Interviewer: The target is Flavin reductase like domain-containing protein, and the binder is a nanobody.

Target sequence: MAFISTVSGEGIRNIAPYSCLMPILRPFDLICVASAKMRDTYVNIMETEEFVINLPGADMVEKVIPTASHVPPEIDEFELAGLEEKPSAKVTVPGIRGCYAWMECELHRIYEDTYMEVPYLLIVGKVVHLEVDDRIYNRNDGSWDTEAARPLMMVESDRGMHFCTVTDLKYFEPYGAMFPDGKDPLSWMYKEESP

Starting nanobody: QVQLQESGGGLEQAGDSLRLSCAASGLTVSEYAMGWFRQAPGKEREFVAYIRPVTGKTYYTNSVKGRFTISRDNAKNTVYLQMNSLKPEDTAVYYCARAIYRAGLKSEENYDYWGQGTQVTVSS

Here is the predicted structure of the unmutated complex.
């Protein structure tokens, strides 16, 4: 799950938790967030076309409820939740200090539809800057120490919703192995680290 | 390559209207924030208006708010500046520009492609 930070047209900072997000096809620089309509996050994105996807560690579980609260749009969610901002490199929207990674996004597209009379949104962002905490980033191979990051996860069981983190990671073979000819048909889109 | 070509400038009387056009090639105007800037004689170039690419949200400098309207026609790949109730203070060369990012849209340094400019002169 992630926290999405936004800023209103009047400069008021907002944070909301989102569990329904996914990257759109590797190697795209696109990420999709599913959202209910009539959220301050959506209003702010429509005004600025900017947002930050903040990836919290499990140590931030107590921030889920304060950032999920329904408060007037004039309320600064950073102050309400007791969170410090992290300046962004490519967007005006601040990140949340203490997360393990930050995706600075510009709005690419919004898809709106209705299911069973309930409106919903698919918000697609283009990631214009990715930052990773030095403690989890391996500069030698570009890998992330996911167990040290302790990603905040949400799962459902027969006993309700639970928060957890990941452990016992299993290596998956190189991405190209999933294609019939051993080549990712979109590999031409990568900025190569090695010619 | 990327080119921006302004047109529609000219000599007008105070109170008249004028429409500037910015035809783009080598870029799609609906993918970028686009802006209008102007430079009066002896002055630094100043921000006039911008339009955001996805939502179409606009912003105007205070001296033109309510008189000028930025718009675009995606089918013609063209950005417009409708200038109503012209004042002598509006006399300037008007430039169309493409933004690099969606942050800092009032600052000319965040624009990487510029048109050649079109002269607008407003007599009293």
């Amino acid at each position: 799950m992630a926290f999405i930070s936004t800023v209103s047209g009047e400069g008021i900072r907002n944070i909301a938790p989102y569990s329904c997000l996914m990257p759109i096809l590797r190697p795209f620089d696109l990420i999709c967030v599913a959202s209910a309509k009539m959220r301050d996050t959506y209003v702010n994105i429509m005004e600025t076309e900017e947002f930050v996807i903040n990836l919290p560690g499990a140590d931030m579980v107590e921030k889920v409820i304060p950032t999920a609260s329904h408060v007037p749009p004039e309320i600064d969610e950073f102050e309400l939740a007791g969170l410090e901002e992290k300046p962004s490199a490519k967007v005006t929207v601040p990140g949340i200090r203490g997360c393990y990674a930050w995706m600075e996004c510009e709005l690419h597209r919004i898809y709106e539809d209705t299911y069973m009379e309930v409106p919903y949104l698919l918000i697609v962002g283009k990631v214009v800057h990715l930052e990773v905490d030095d403690r989890i980033y391996n500069r030698n191979d570009g890998s992330w120490d996911t167990e040290a990051a302790r990603p905040l996860m949400m799962v459902e069981s027969d006993r309700g919703m639970h928060f957890c983190t990941v452990t016992d990671l299993k290596y998956f073979e190189p991405y190209g192995a999933m294609f019939p000819d051993g080549k990712d048909p979109l590999s031409w889109m990568y900025k190569e680290e090695s010619p | 390559q990327v080119q921006l070509q302004e047109s529609g400038g000219g000599l007008e009387q105070a109170g008249d209207s004028l429409r500037l056009s910015c035809a783009a090639s080598g870029l799609t105007v609906s993918e970028y924030a686009m802006g209008w800037f102007r430079q009066a004689p002896g002055k630094e170039r100043e921000f006039v208006a911008y339009i955001r690419p996805v939502t179409g949200k606009t912003y105007y400098t205070n001296s033109v708010k309510g008189r000028f309207t930025i718009s675009r026609d995606n089918a013609k790949n063209t950005v417009y500046l409708q200038m109503n109730s012209l004042k002598p203070e509006d006399t300037a060369v008007y430039y169309c520009a493409r933004a690099i990012y969606r942050a800092g849209l009032k600052s000319e340094e965040n624009y990487d492609y510029w048109g050649q400019g079109t002269q607008v002169t407003v007599s009293s």

Designer: Every structure here, and every gain, loss or neutral effect, is a computational estimate rather than a measurement.

Interviewer: Numbering sequentially along each chain, the first step is A103L, in the nanobody's CDR3. What does the alanine do?

Designer: Its backbone hydrogen-bonds to the target's E50, and it rests against V91 in a target loop. With leucine, predicted binding is greatly reduced, and the complex has no reliable placement. A branched, greasy side chain may fit poorly beside the charged E50.

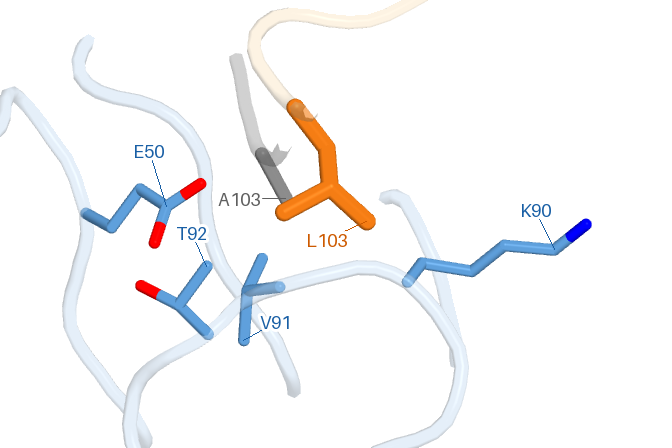
A103L beside E50, K90, V91 and T92, with the old side chain gray, the new one orange and target residues blue. Throughout, dashed lines are the polar contacts of just the one model drawn; the description keeps to bonds found in a majority of the models.

Interviewer: What about R102I, next door?

Designer: The arginine forms salt bridges with the target's E49 and E106 and hydrogen-bonds to the L107 backbone, while its own backbone bonds to E106. Predicted binding is sharply reduced, leaving no trustworthy docking. Isoleucine has neither a charge nor side-chain donors, which probably leaves those glutamates without a partner.

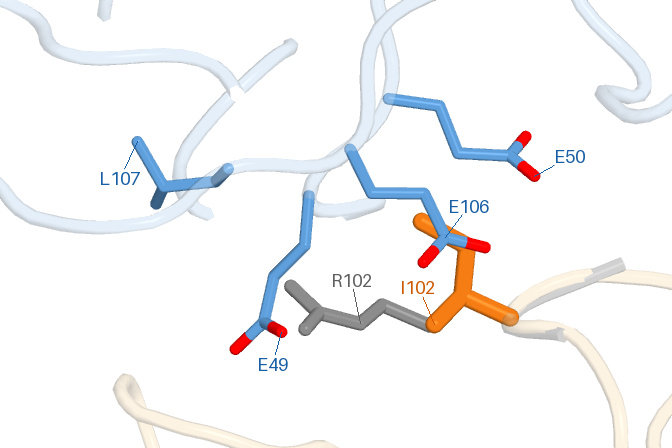
R102I laid onto the earlier pose, near target E49, E50, E106 and L107.

Interviewer: How does R52H fare in CDR2?

Designer: R52 lies against the target's T48 and E49 and hydrogen-bonds to the backbone of E47 and T48, at the end of a helix. The edit brings a large reduction in predicted binding, and the nanobody's position becomes uncertain. A short, rigid ring may suit this surface poorly.

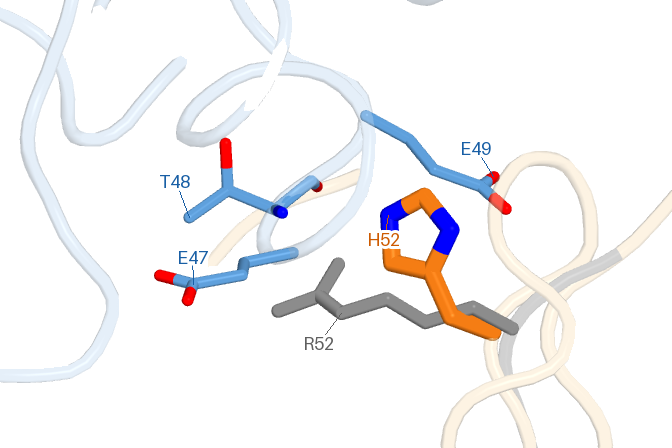
R52H laid onto the earlier pose, near target E47, T48 and E49.

Interviewer: And Y101L, back in CDR3?

Designer: The tyrosine touches the target's K90, E106 and V128. Here predicted binding is heavily reduced, with no dependable arrangement of the chains. Perhaps a purely hydrocarbon side chain is a poor neighbour for the charged K90 and E106.

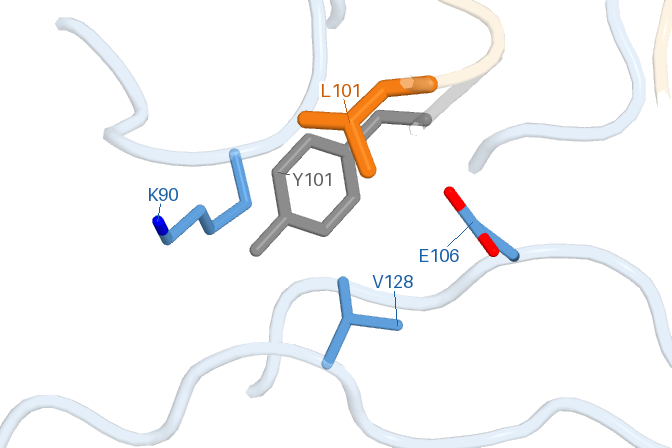
Y101L near target K90, E106 and V128.

Interviewer: The next step is A103H. What happens there?

Designer: It replaces the alanine that touches V91 and bonds to E50 through its backbone. Predicted binding is improved, and this becomes the baseline. Histidine hydrogen-bonds to the target's E50 and lies against E50, V91 and T92. The nanobody's R102 also comes to touch E50, though its backbone bond to E106 goes, as does the bond from our T55 to the target's M46 backbone. Unlike leucine, histidine offers a polar group along with its bulk, which likely suits this partly charged spot.

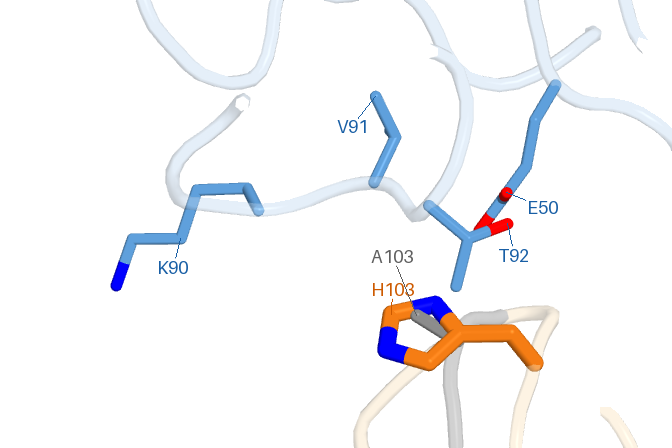
A103H beside target E50, K90, V91 and T92.

Interviewer: From that baseline, what does R102G do?

Designer: It removes the side chain that bridges E49 and E106, touches E50 and bonds to the L107 backbone. Predicted binding is drastically reduced, and no convincing complex emerges. Glycine leaves nothing to span the acidic patch and may also loosen the loop.

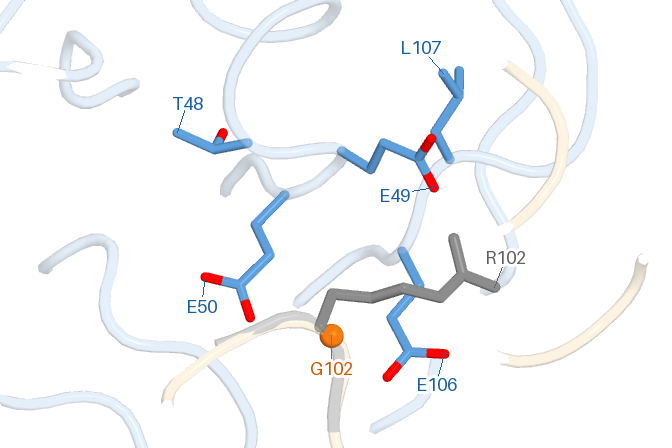
R102G laid onto the earlier pose, near target E49, E50, E106 and L107.

Interviewer: And a polar residue there, R102N?

Designer: The same salt bridges and backbone bond are at stake. The result is greatly reduced predicted binding, again without a reliable placement. Asparagine can donate hydrogen bonds, but it is short and neutral, so the site seems to need reach, positive charge or both.

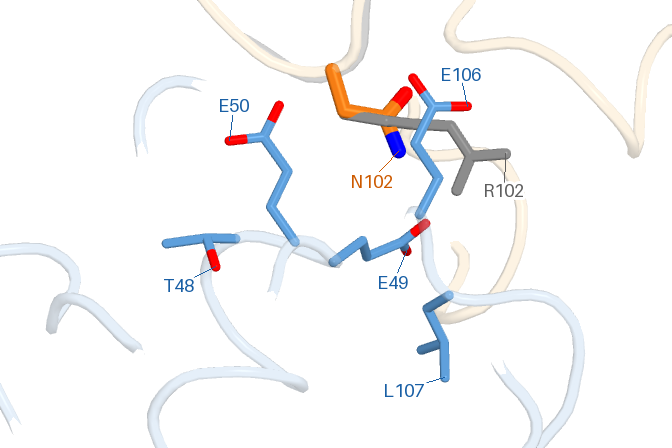
R102N near target E49, E50, E106 and L107.

Interviewer: What comes of V54Y+Y101H?

Designer: V54, in CDR2, touches the target's E49, L107 and H108, and its backbone bonds to E49. Y101 now rests only on K90. Together the edits leave predicted binding strongly reduced. Y54 keeps the backbone bond, lies along L107 through I110 and bonds to the I110 backbone, while H101 only grazes K90 and E106. Elsewhere, our K57 loses M46 and our H103 no longer lies against E50. The larger residue at 54 might shift the nanobody, but either edit could be responsible.

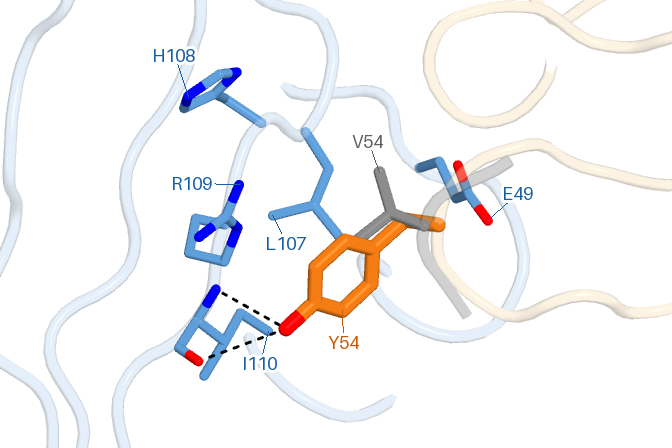
V54Y beside target E49, L107, H108, R109 and I110.

Interviewer: How about K57F+Y101R?

Designer: K57, in CDR2, leans on the target's M46, and Y101 on K90. Predicted binding is essentially unchanged, so the baseline stays. R101 forms a salt bridge with E106, and F57 just brushes M46 and E47. Our R52 gains contact with E47, and T55 recovers its bond to the M46 backbone. These gains may merely offset the contacts given up.

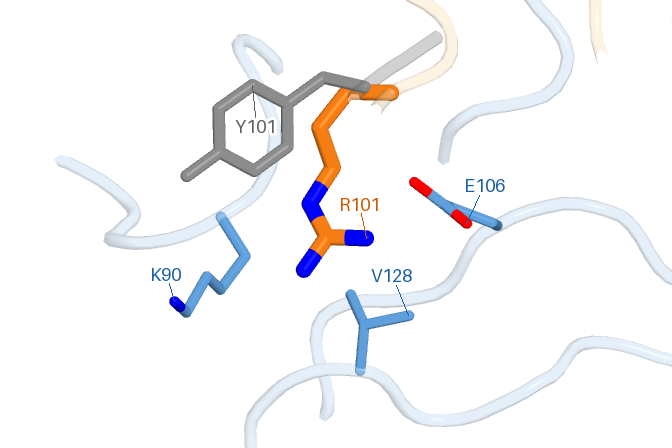
Y101R near target K90, E106 and V128.

Interviewer: R52K keeps the positive charge. What is the prediction?

Designer: The arginine is still against T48 and E49, bonding to the backbone of E47 and T48. With lysine, predicted binding is reduced by a wide margin, and the docking is unresolved. Charge alone appears insufficient here, and the side chain's shape may matter more.

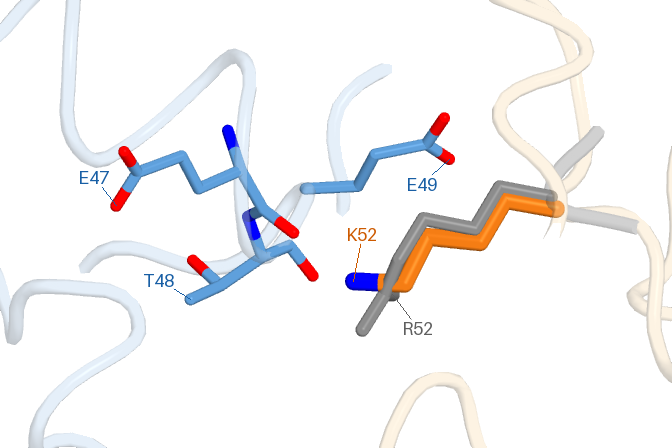
R52K laid onto the earlier pose, near target E47, T48 and E49.

Interviewer: What does P53N+R102G give?

Designer: P53, in CDR2, sits against the target's E49, and R102 bridges E49 and E106. Predicted binding is severely reduced, with no credible placement. R102G did as much alone, so this says little about P53N.

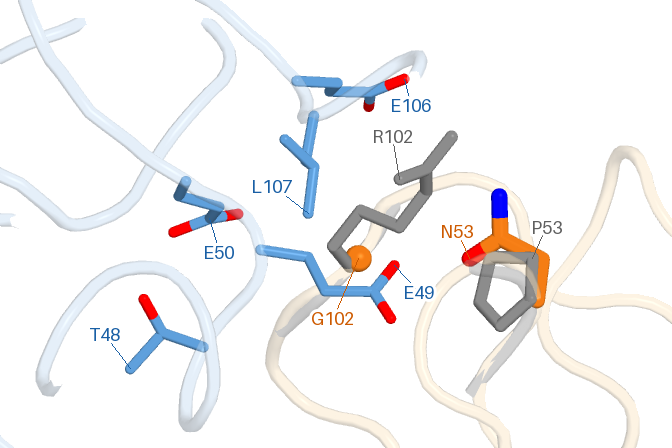
P53N+R102G laid onto the earlier pose, near target E49, E50, E106 and L107.

Interviewer: And R52L+Y101D?

Designer: That replaces the arginine bonded to the backbone of E47 and T48, and the tyrosine touching K90. The pair gives improved predicted binding and becomes the baseline. L52 lies against T48 and E49 without those hydrogen bonds, and D101 sits close to the like-charged E106. T55 regains its bond to M46, while K57 slips away from M46 and H103 from V91. The contacts do not readily explain the gain, and neither edit can be credited alone. Still, arginine's bonds at 52 appear dispensable in this combination.

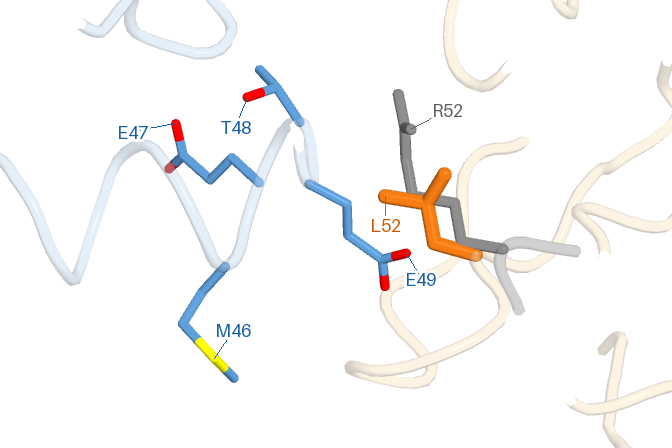
R52L beside target M46, E47, T48 and E49.

Interviewer: What does K57F do by itself on this baseline?

Designer: The lysine now only skims M46. With phenylalanine, predicted binding is improved, and the edit is carried forward. F57 rests against the target's E47, which our L52 now touches too. The ring probably covers the hydrocarbon part of that glutamate. Its earlier neutral showing came with different residues at 52 and 101, so the benefit may depend on context.

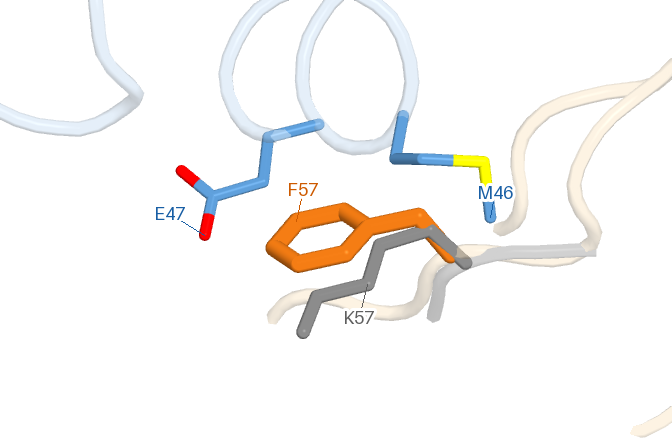
K57F beside target M46 and E47.

Interviewer: And P53N alone?

Designer: The proline still sits against E49. Replacing it leaves predicted binding greatly reduced. N53 hardly reaches E49, and losing proline's rigidity may also unsettle the loop that presents our V54 and T55 to that residue.

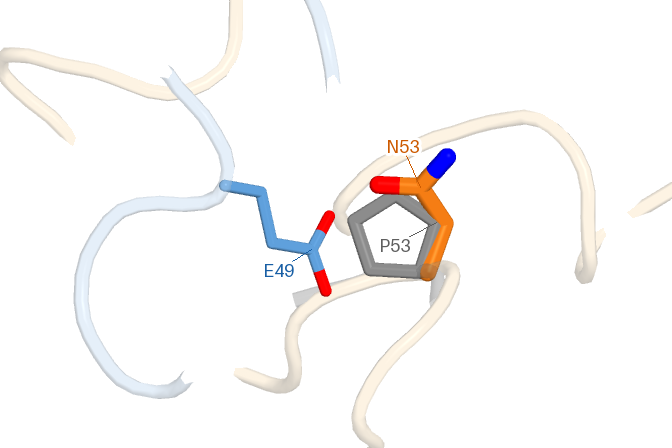
P53N beside target E49.

Interviewer: What happens with P53T+F57Y?

Designer: P53 touches E49, and F57 touches E47. Predicted binding is sharply reduced, and the complex cannot be placed with confidence. Losing the proline is a plausible cause, given P53N, but tyrosine's added hydroxyl cannot be ruled out.

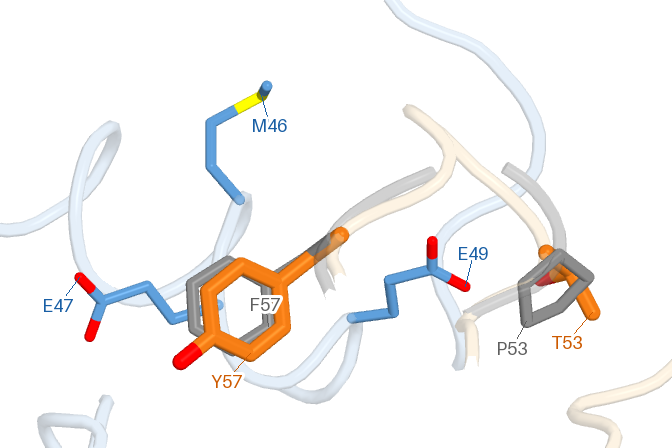
P53T+F57Y laid onto the earlier pose, near target M46, E47 and E49.

Interviewer: Which design comes out best overall?

Designer: The one carrying R52L+K57F+Y101D+A103H. Its predicted binding is greatly improved over the start, and its interface is modelled with confidence.

Final nanobody: QVQLQESGGGLEQAGDSLRLSCAASGLTVSEYAMGWFRQAPGKEREFVAYILPVTGFTYYTNSVKGRFTISRDNAKNTVYLQMNSLKPEDTAVYYCARAIDRHGLKSEENYDYWGQGTQVTVSS

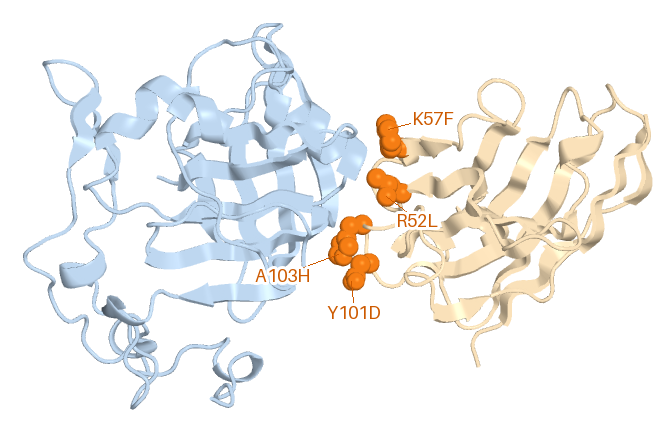
The whole final complex, with the target pale blue, the nanobody pale orange and the side chains that differ from the start as orange spheres.

Interviewer: So what does this target want from a binder?

Designer: The predictions favor a binder built around the target's acidic E49, E50 and E106. In CDR3, that means arginine at 102 to bridge E49 and E106, and histidine at 103 to hydrogen-bond to E50. In CDR2, they favor proline at 53, with V54 and T55 hydrogen-bonding to E49. Nonpolar L52 and F57 cover the helix end around E47 and T48. Position 101 is less clear: aspartate is in the best design, but arrives only alongside L52 and sits near a like charge.

The predictions argue against short or neutral replacements for R102, against giving up P53, against leucine at 101 or 103, and against histidine or lysine at 52. Extra contacts are no guarantee either, since V54Y+Y101H reaches further along the target's strand yet has much lower predicted binding.